Side-chain swaps in a minibinder against a Strongyloidea NAD(P)-binding protein

The target is an NAD(P)-binding protein from Strongyloidea.

Target sequence: MDINLRSVIQLVRLCRPHLIRSKGEIVNISSINALNFGFKQVPYYAISKAGLDQFTRALAIDLIGFGVRVNGVSPGIVETDFMDSVQMPPFFQVYKFYGSQPNAAPYGSNASAADIANIIAFLADRSASSVIVGQMIVADGGTSLIMGAYTFDFEKVKSA

Starting binder sequence: PSEEEEMKEYNREMALETLKELKKIQEKRFKDLKEPKLIVVLFPYGYAIIIPLGGKVEMKIGN

This is the structural model for those sequences.
Amino acid sequence: MDINLRSVIQLVRLCRPHLIRSKGEIVNISSINALNFGFKQVPYYAISKAGLDQFTRALAIDLIGFGVRVNGVSPGIVETDFMDSVQMPPFFQVYKFYGSQPNAAPYGSNASAADIANIIAFLADRSASSVIVGQMIVADGGTSLIMGAYTFDFEKVKSA
Amino acid sequence: PSEEEEMKEYNREMALETLKELKKIQEKRFKDLKEPKLIVVLFPYGYAIIIPLGGKVEMKIGN
């Protein structure tokens, strides 16, 4: 079952009256994969996130008239306990490696769940972020800015 | 498991870890909020955090 886009739309519909009553917030956790960072192993994930980003923008305009804000965060790699397992799948070994590489993670490390939670709290706190509406905030330590896939391949070829 | 199934499990774990951190922030920063505010955080694969800031009730929804 495709649980990405349909499930989100249905959940938002159920939450809508409660969000309006409380003047609440929606925060969409997207990914830089929704932008221009491609990872061929998960093409359907990328499609669903791009659709959710556009849905988020439409929803933001719909709900602001009711006093509800909608924003999002586009993280890069977020390290979890799943990635610390000795049984970590090979697909995620690449993610952990990237966090250690300056040409892939300019900040110097992958994000943590605490980093994401702090951004969520900032977006939900109107005293801090009141005029931010319908924005996807990239929180990837700079990864998407350096076009790492092209730079990494070029440097590897030069130094081989 | 397929790489899409591994991504699904990863996102489940990320949502759970994020919830733990949000609980700490709620208790530290928002405990004195006079009226609770509903916050809905949407994660990939239909995982969501639904919490009232300043409230006591938490819900996690997955599909």

All structures and effects on binding described here are computed predictions rather than measurements.

Trial 1 makes the swap L42S in the binder's first strand, and the design ranks higher, becoming the current lead. Leucine lies against target V8, V12 and I26. Serine keeps the V8 contact and the backbone hydrogen bonds to target V27 and I29, and adds a hydrogen bond to target N28. A polar side chain may suit this spot, where the two strands pair, better than a purely hydrophobic one.

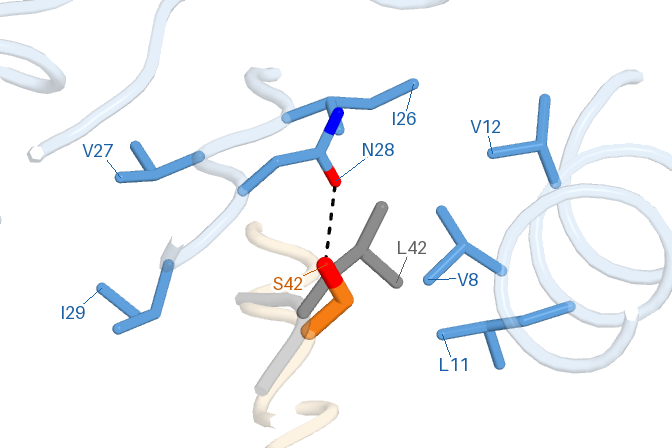
Binder L42S, with the old side chain in gray, the new one in orange, and target residues including V8, V12, I26 and N28 in blue. Throughout, dashed lines are the polar contacts of just the one model drawn; the text follows the consensus of the predictions, so the two can differ.

Trial 2, F43K in the loop after that strand, ranks lower and is dropped. Phenylalanine rests on target I29, whereas lysine meets target V8. The binder also shifts, and its K37 loses a salt bridge to target E25. A flexible, charged chain is probably a poor substitute for a ring on this hydrophobic surface.

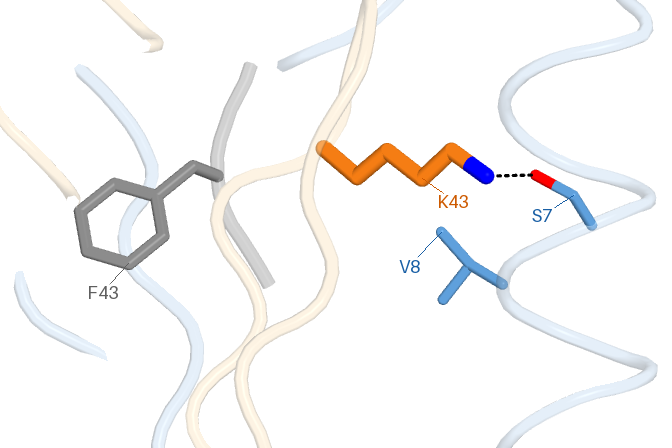
Binder F43K near target S7 and V8, with the old binder laid onto the new pose.

Trial 3 combines Y10L/A48L, which is expected to hurt, so neither stays. In the binder's helix, Y10 hydrogen-bonds to the backbone of target V78 and touches target T80, F82, M83 and F92. Leucine cannot make that bond, and lies against target M83, F92 and Y95. In the second strand, position 48 loses its contact with target L11 despite growing larger. Either swap could be responsible.

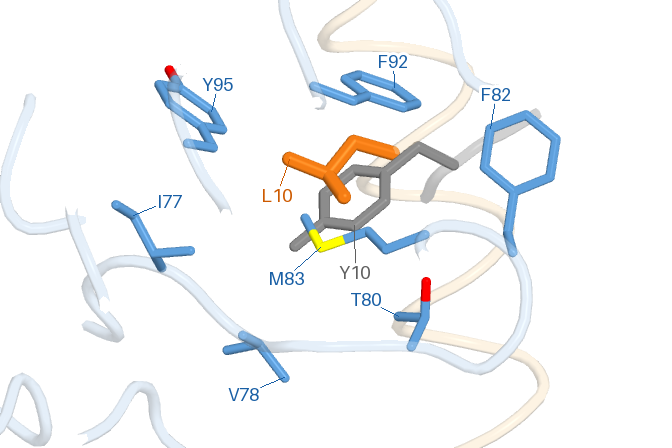
Binder Y10L among target V78, T80, F82, M83, F92 and Y95.

Trial 4 puts E3Y/N11E into the helix. The design ranks higher, and both swaps join the current lead. Neither old side chain has a lasting contact with the target. Now Y3 lies against target Q41 and F91, while E11 hydrogen-bonds to target Y45 and forms a salt bridge with target K49. Binder E4 also regains contact with target V42 and Y44. Aromatic packing and charge pairing are both plausible gains, but their shares cannot be separated.

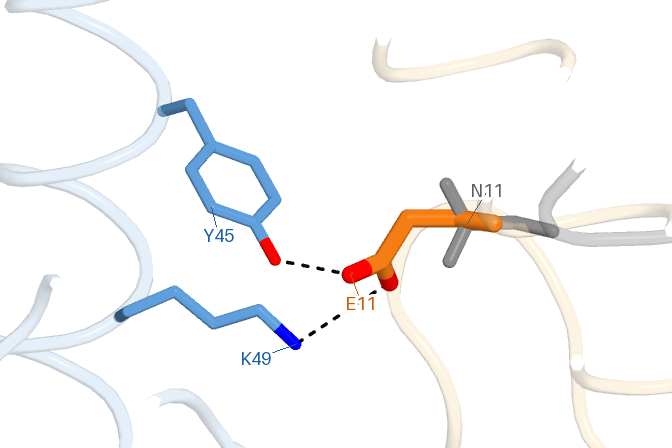
Binder N11E with target Y45 and K49.

Trial 5 tries P44N in the loop between the strands; it ranks lower and is set aside. Proline touches target K49. Asparagine keeps that contact, reaches target N4, and hydrogen-bonds to target S48 and K49, while the binder's helix trades some contacts for others. The new bonds do not explain the drop. Perhaps the loop, as it stands, relies on proline's rigidity.

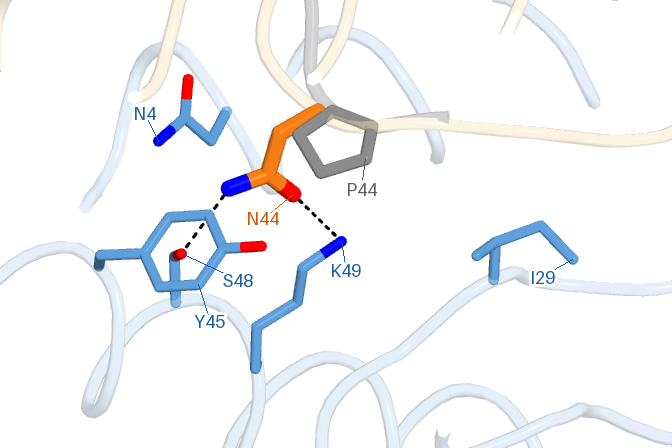
Binder P44N with target N4, I29, Y45, S48 and K49.

Trial 6, V40A/P44N, also ranks lower, leaving the current lead unchanged. N44 makes the same contacts as before. In the first strand, alanine keeps the backbone bonds to target E25 and V27 but gives up valine's hydrophobic contacts with target L11, C15 and L19. Since P44N ranks lower alone, the effect of V40A is unclear.

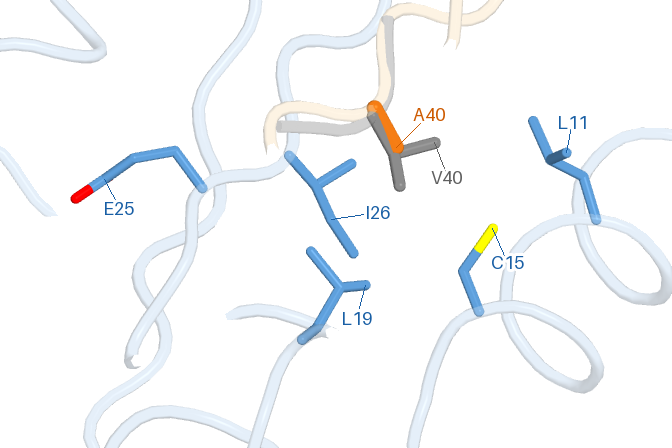
Binder V40A with target L11, C15, L19, E25 and I26.

Trial 7 pairs P44N/G46I, which is expected to help, and both are carried forward. Where proline only rests against target K49, asparagine hydrogen-bonds to it and touches target N4. Comparison with trial 5 shows that G46I makes the difference when N44 is present, yet neither glycine nor isoleucine contacts the target consistently. One inference is that replacing flexible glycine restores some of the order the loop loses with its proline.

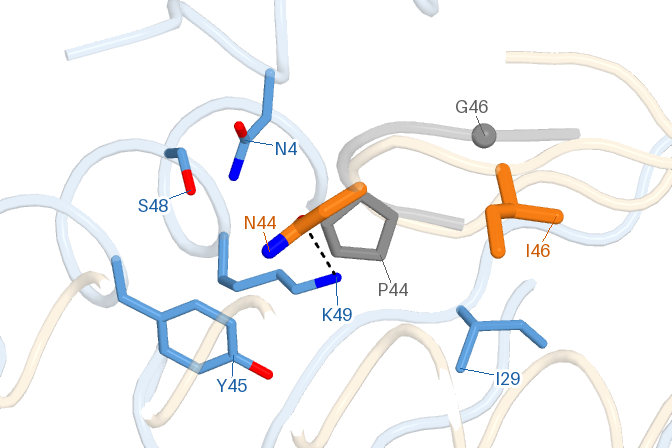
Binder P44N/G46I with target N4, I29, Y45, S48 and K49.

Trial 8 introduces E6L/V40A, and the design ranks far lower and is discarded. At helix position 6, leucine stays against target P89 but exchanges target F91 for F92. A40 again loses target L11, C15 and L19, and binder E17 and R29 lose their packing against target D81 and A121, respectively. The large drop could reflect the missing glutamate, the thinner packing, or both.

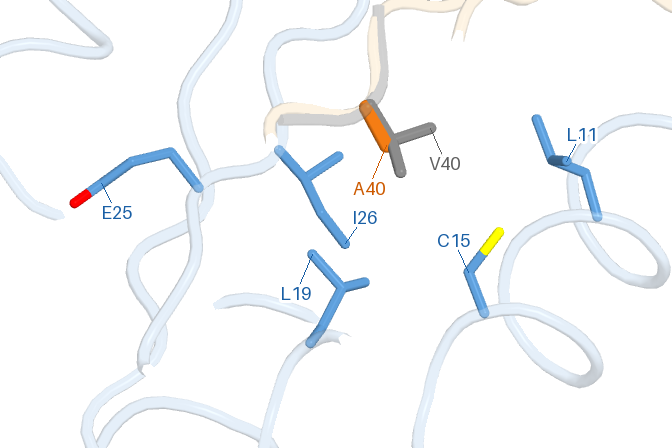
Binder V40A beside target L11, C15, L19 and E25.

Trial 9, L53K in the second strand, ranks about the same and is not kept. Neither side chain has a stable contact with the target, which probably explains why a change from hydrophobic to charged matters so little.

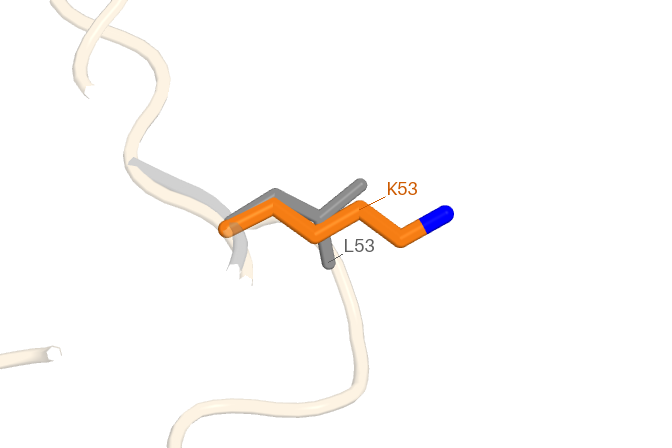
Binder L53K, with no target residue close enough to be drawn.

Trial 10 makes Q26L/V40A. This design ranks higher and becomes the current lead. In the helix, Q26 only grazes target A124, whereas leucine settles against target A121, a suitable nonpolar partner. A40 loses target C15 and L19 but this time holds on to L11, and binder I49 gains contact with target L11 and C15. That may make up for the smaller side chain. Q26L is a tempting explanation, but neither swap is tested alone.

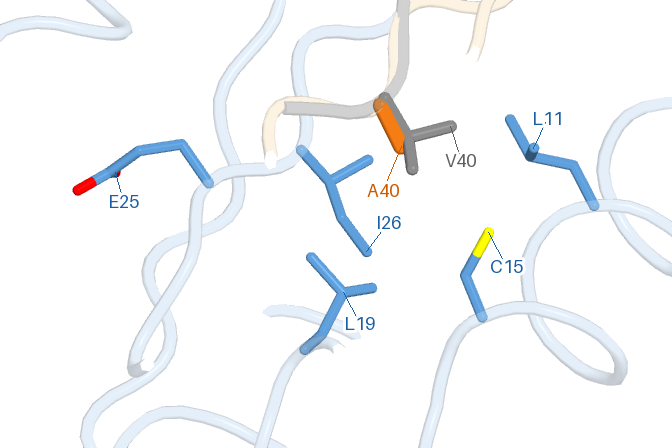
Binder V40A and the surrounding target residues L11, C15, L19, E25 and I26.

Trial 11, M7I in the helix, leaves the ranking essentially unchanged, so methionine stays. Both side chains touch target V42 and Y45, and isoleucine meets target F92 in place of F91 and Y95. One set of hydrophobic contacts seems to stand in for another.

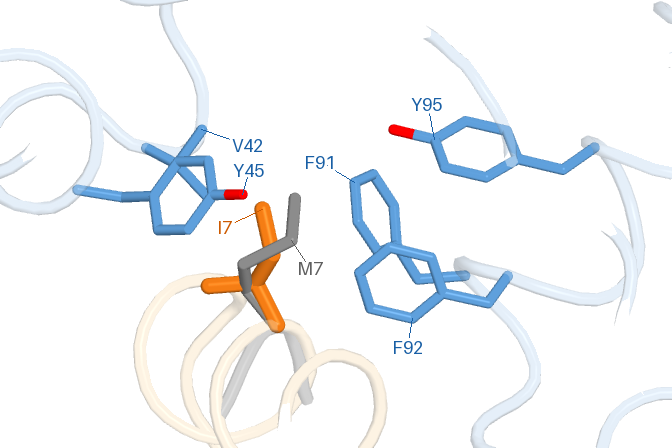
Binder M7I among target V42, Y45, F91, F92 and Y95.

Trial 12 tests M7P/T18I, which comes out about level and is not adopted. Proline replaces methionine's contacts with ones to target P89 and F92, and binder Y3 and E4 change partners as well. Further along the helix, isoleucine adds target A113 to threonine's contacts with target I116 and A117. Proline usually disturbs a helix, so a cost there might offset a gain at position 18, or both swaps might be neutral.

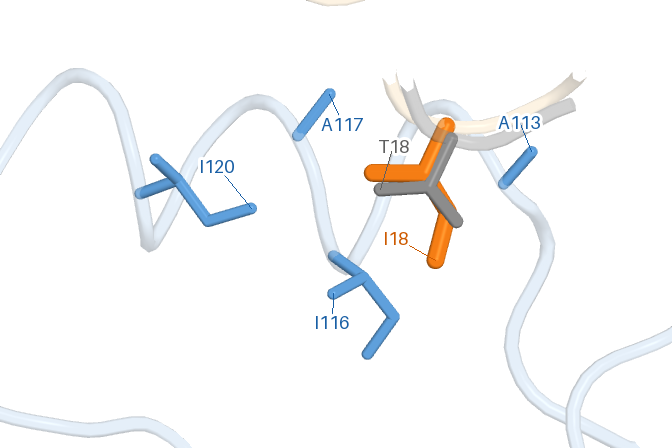
Binder T18I with target A113, I116, A117 and I120.

Trial 13, E21K/F30H, is expected to hurt, and the current lead stands. Both positions are in the helix. Lysine touches target A113 and A114 just as glutamate does, while histidine loses phenylalanine's contact with target D125. Binder Y45 also parts from target N4. The lost packing is a possible cause, though the charge reversal cannot be excluded.

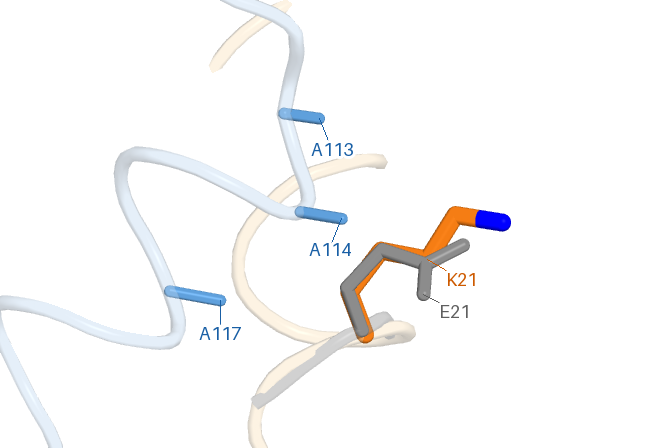
Binder E21K with target A113, A114 and A117.

Trial 14 makes the helix swap E17K, with no appreciable change in rank, and it is not retained. Glutamate touches target T80 and hydrogen-bonds to the backbone of target D81, but sits near that residue's negative charge. Lysine instead forms a salt bridge with D81 and touches target A113. The better charge match may simply balance the contacts given up.

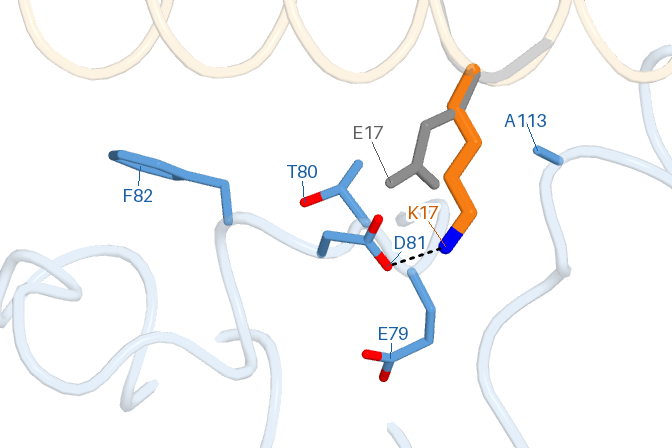
Binder E17K with target T80, D81, F82 and A113.

Trial 15, E17I/S42E, ranks about even with the current lead, and neither swap stays. Isoleucine leaves target T80 and D81 for A113, shedding both the hydrogen bond and the like-charge pairing. E42 keeps the strand's backbone bonds and touches target V8 and L11, but loses the hydrogen bond to target N28. Unless the swaps offset each other, neither that bond nor serine's small size is essential.

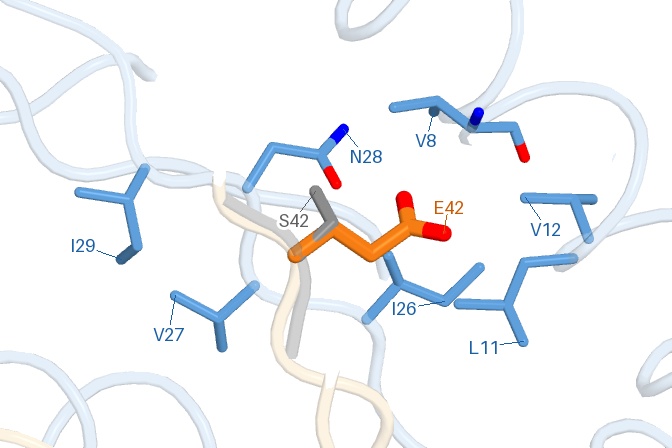
Binder S42E with target V8, L11, V27, N28 and I29.

Trial 16 brings in Y10L/E21F, which is expected to make little difference and is left out. L10 again loses the bond to target V78 while lying against target M83, F92 and Y95. F21 meets the same target alanines as glutamate, A113 and A114. This hints that A48L was the liability in trial 3, although the surrounding design differs and F21 could be masking a cost.

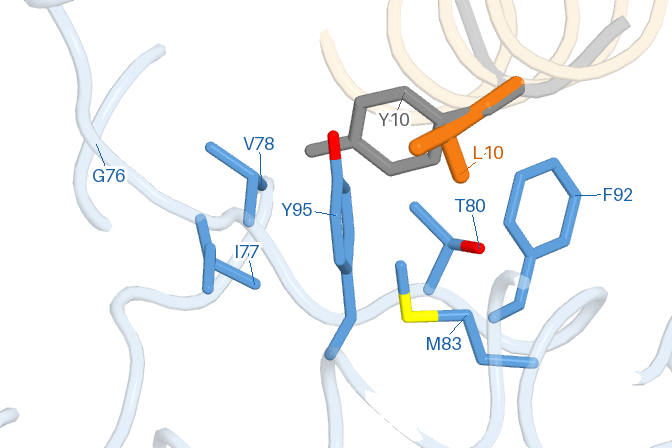
Binder Y10L with target V78, T80, M83, F92 and Y95.

Trial 17, L38F in the first strand, ranks much the same, so leucine stays. The ring keeps the contacts with target H18 and L19 and adds C15, and the backbone bond to target E25 persists. Neighboring binder K37 loses its packing against target E25 but also escapes the like charge of target R126. The extra bulk appears tolerated, with no predicted benefit.

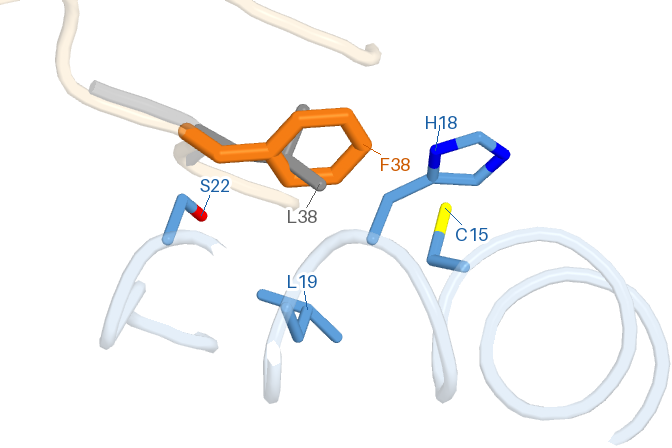
Binder L38F with target C15, H18, L19 and S22.

The best design overall is the one from trial 10, carrying E3Y/N11E/Q26L/V40A/L42S/P44N/G46I. It ranks far higher than the start, and its interface is predicted with confidence.

Final binder sequence: PSYEEEMKEYEREMALETLKELKKILEKRFKDLKEPKLIAVSFNYIYAIIIPLGGKVEMKIGN

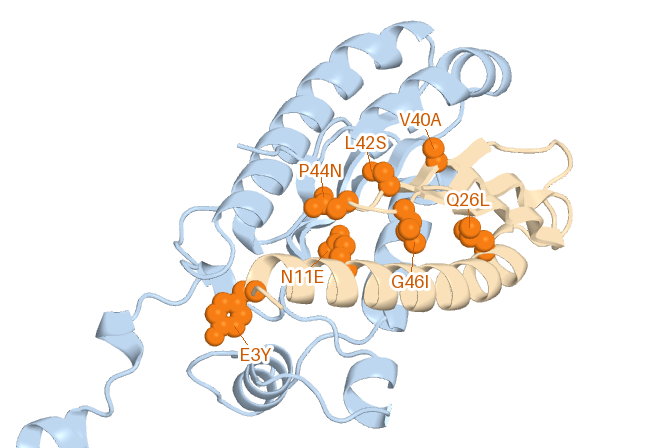
The whole final complex, with the target in pale blue, the binder in pale orange, and side chains that differ from the start as orange spheres.

The predictions favor a binder that pairs a strand with the target and lays a long helix across it. The backbones of binder positions 38, 40 and 42 bond to target E25, V27 and I29. Position 38 accepts leucine or phenylalanine, and position 42 seems to prefer a polar side chain to leucine. Alanine at 40 features in a higher-ranking design only alongside L26, with target L11 and C15 still covered. In the following loop, the predictions favor phenylalanine over lysine at 43, and asparagine at 44 only together with I46.

Along the helix, they favor the combination of an aromatic residue at 3, beside target F91, and an acidic one at 11, beside target Y45 and K49. Binder positions 7 and 10 supply hydrophobic packing among the target's aromatic residues, with some latitude in shape, while L22, I25 and L26 cover the largely nonpolar face around target A117, I120 and A121. Binder positions 17 and 53 appear tolerant. The changes to avoid, on these predictions, are F43K, P44N alone or with only V40A, and the pairs Y10L/A48L, E21K/F30H and especially E6L/V40A.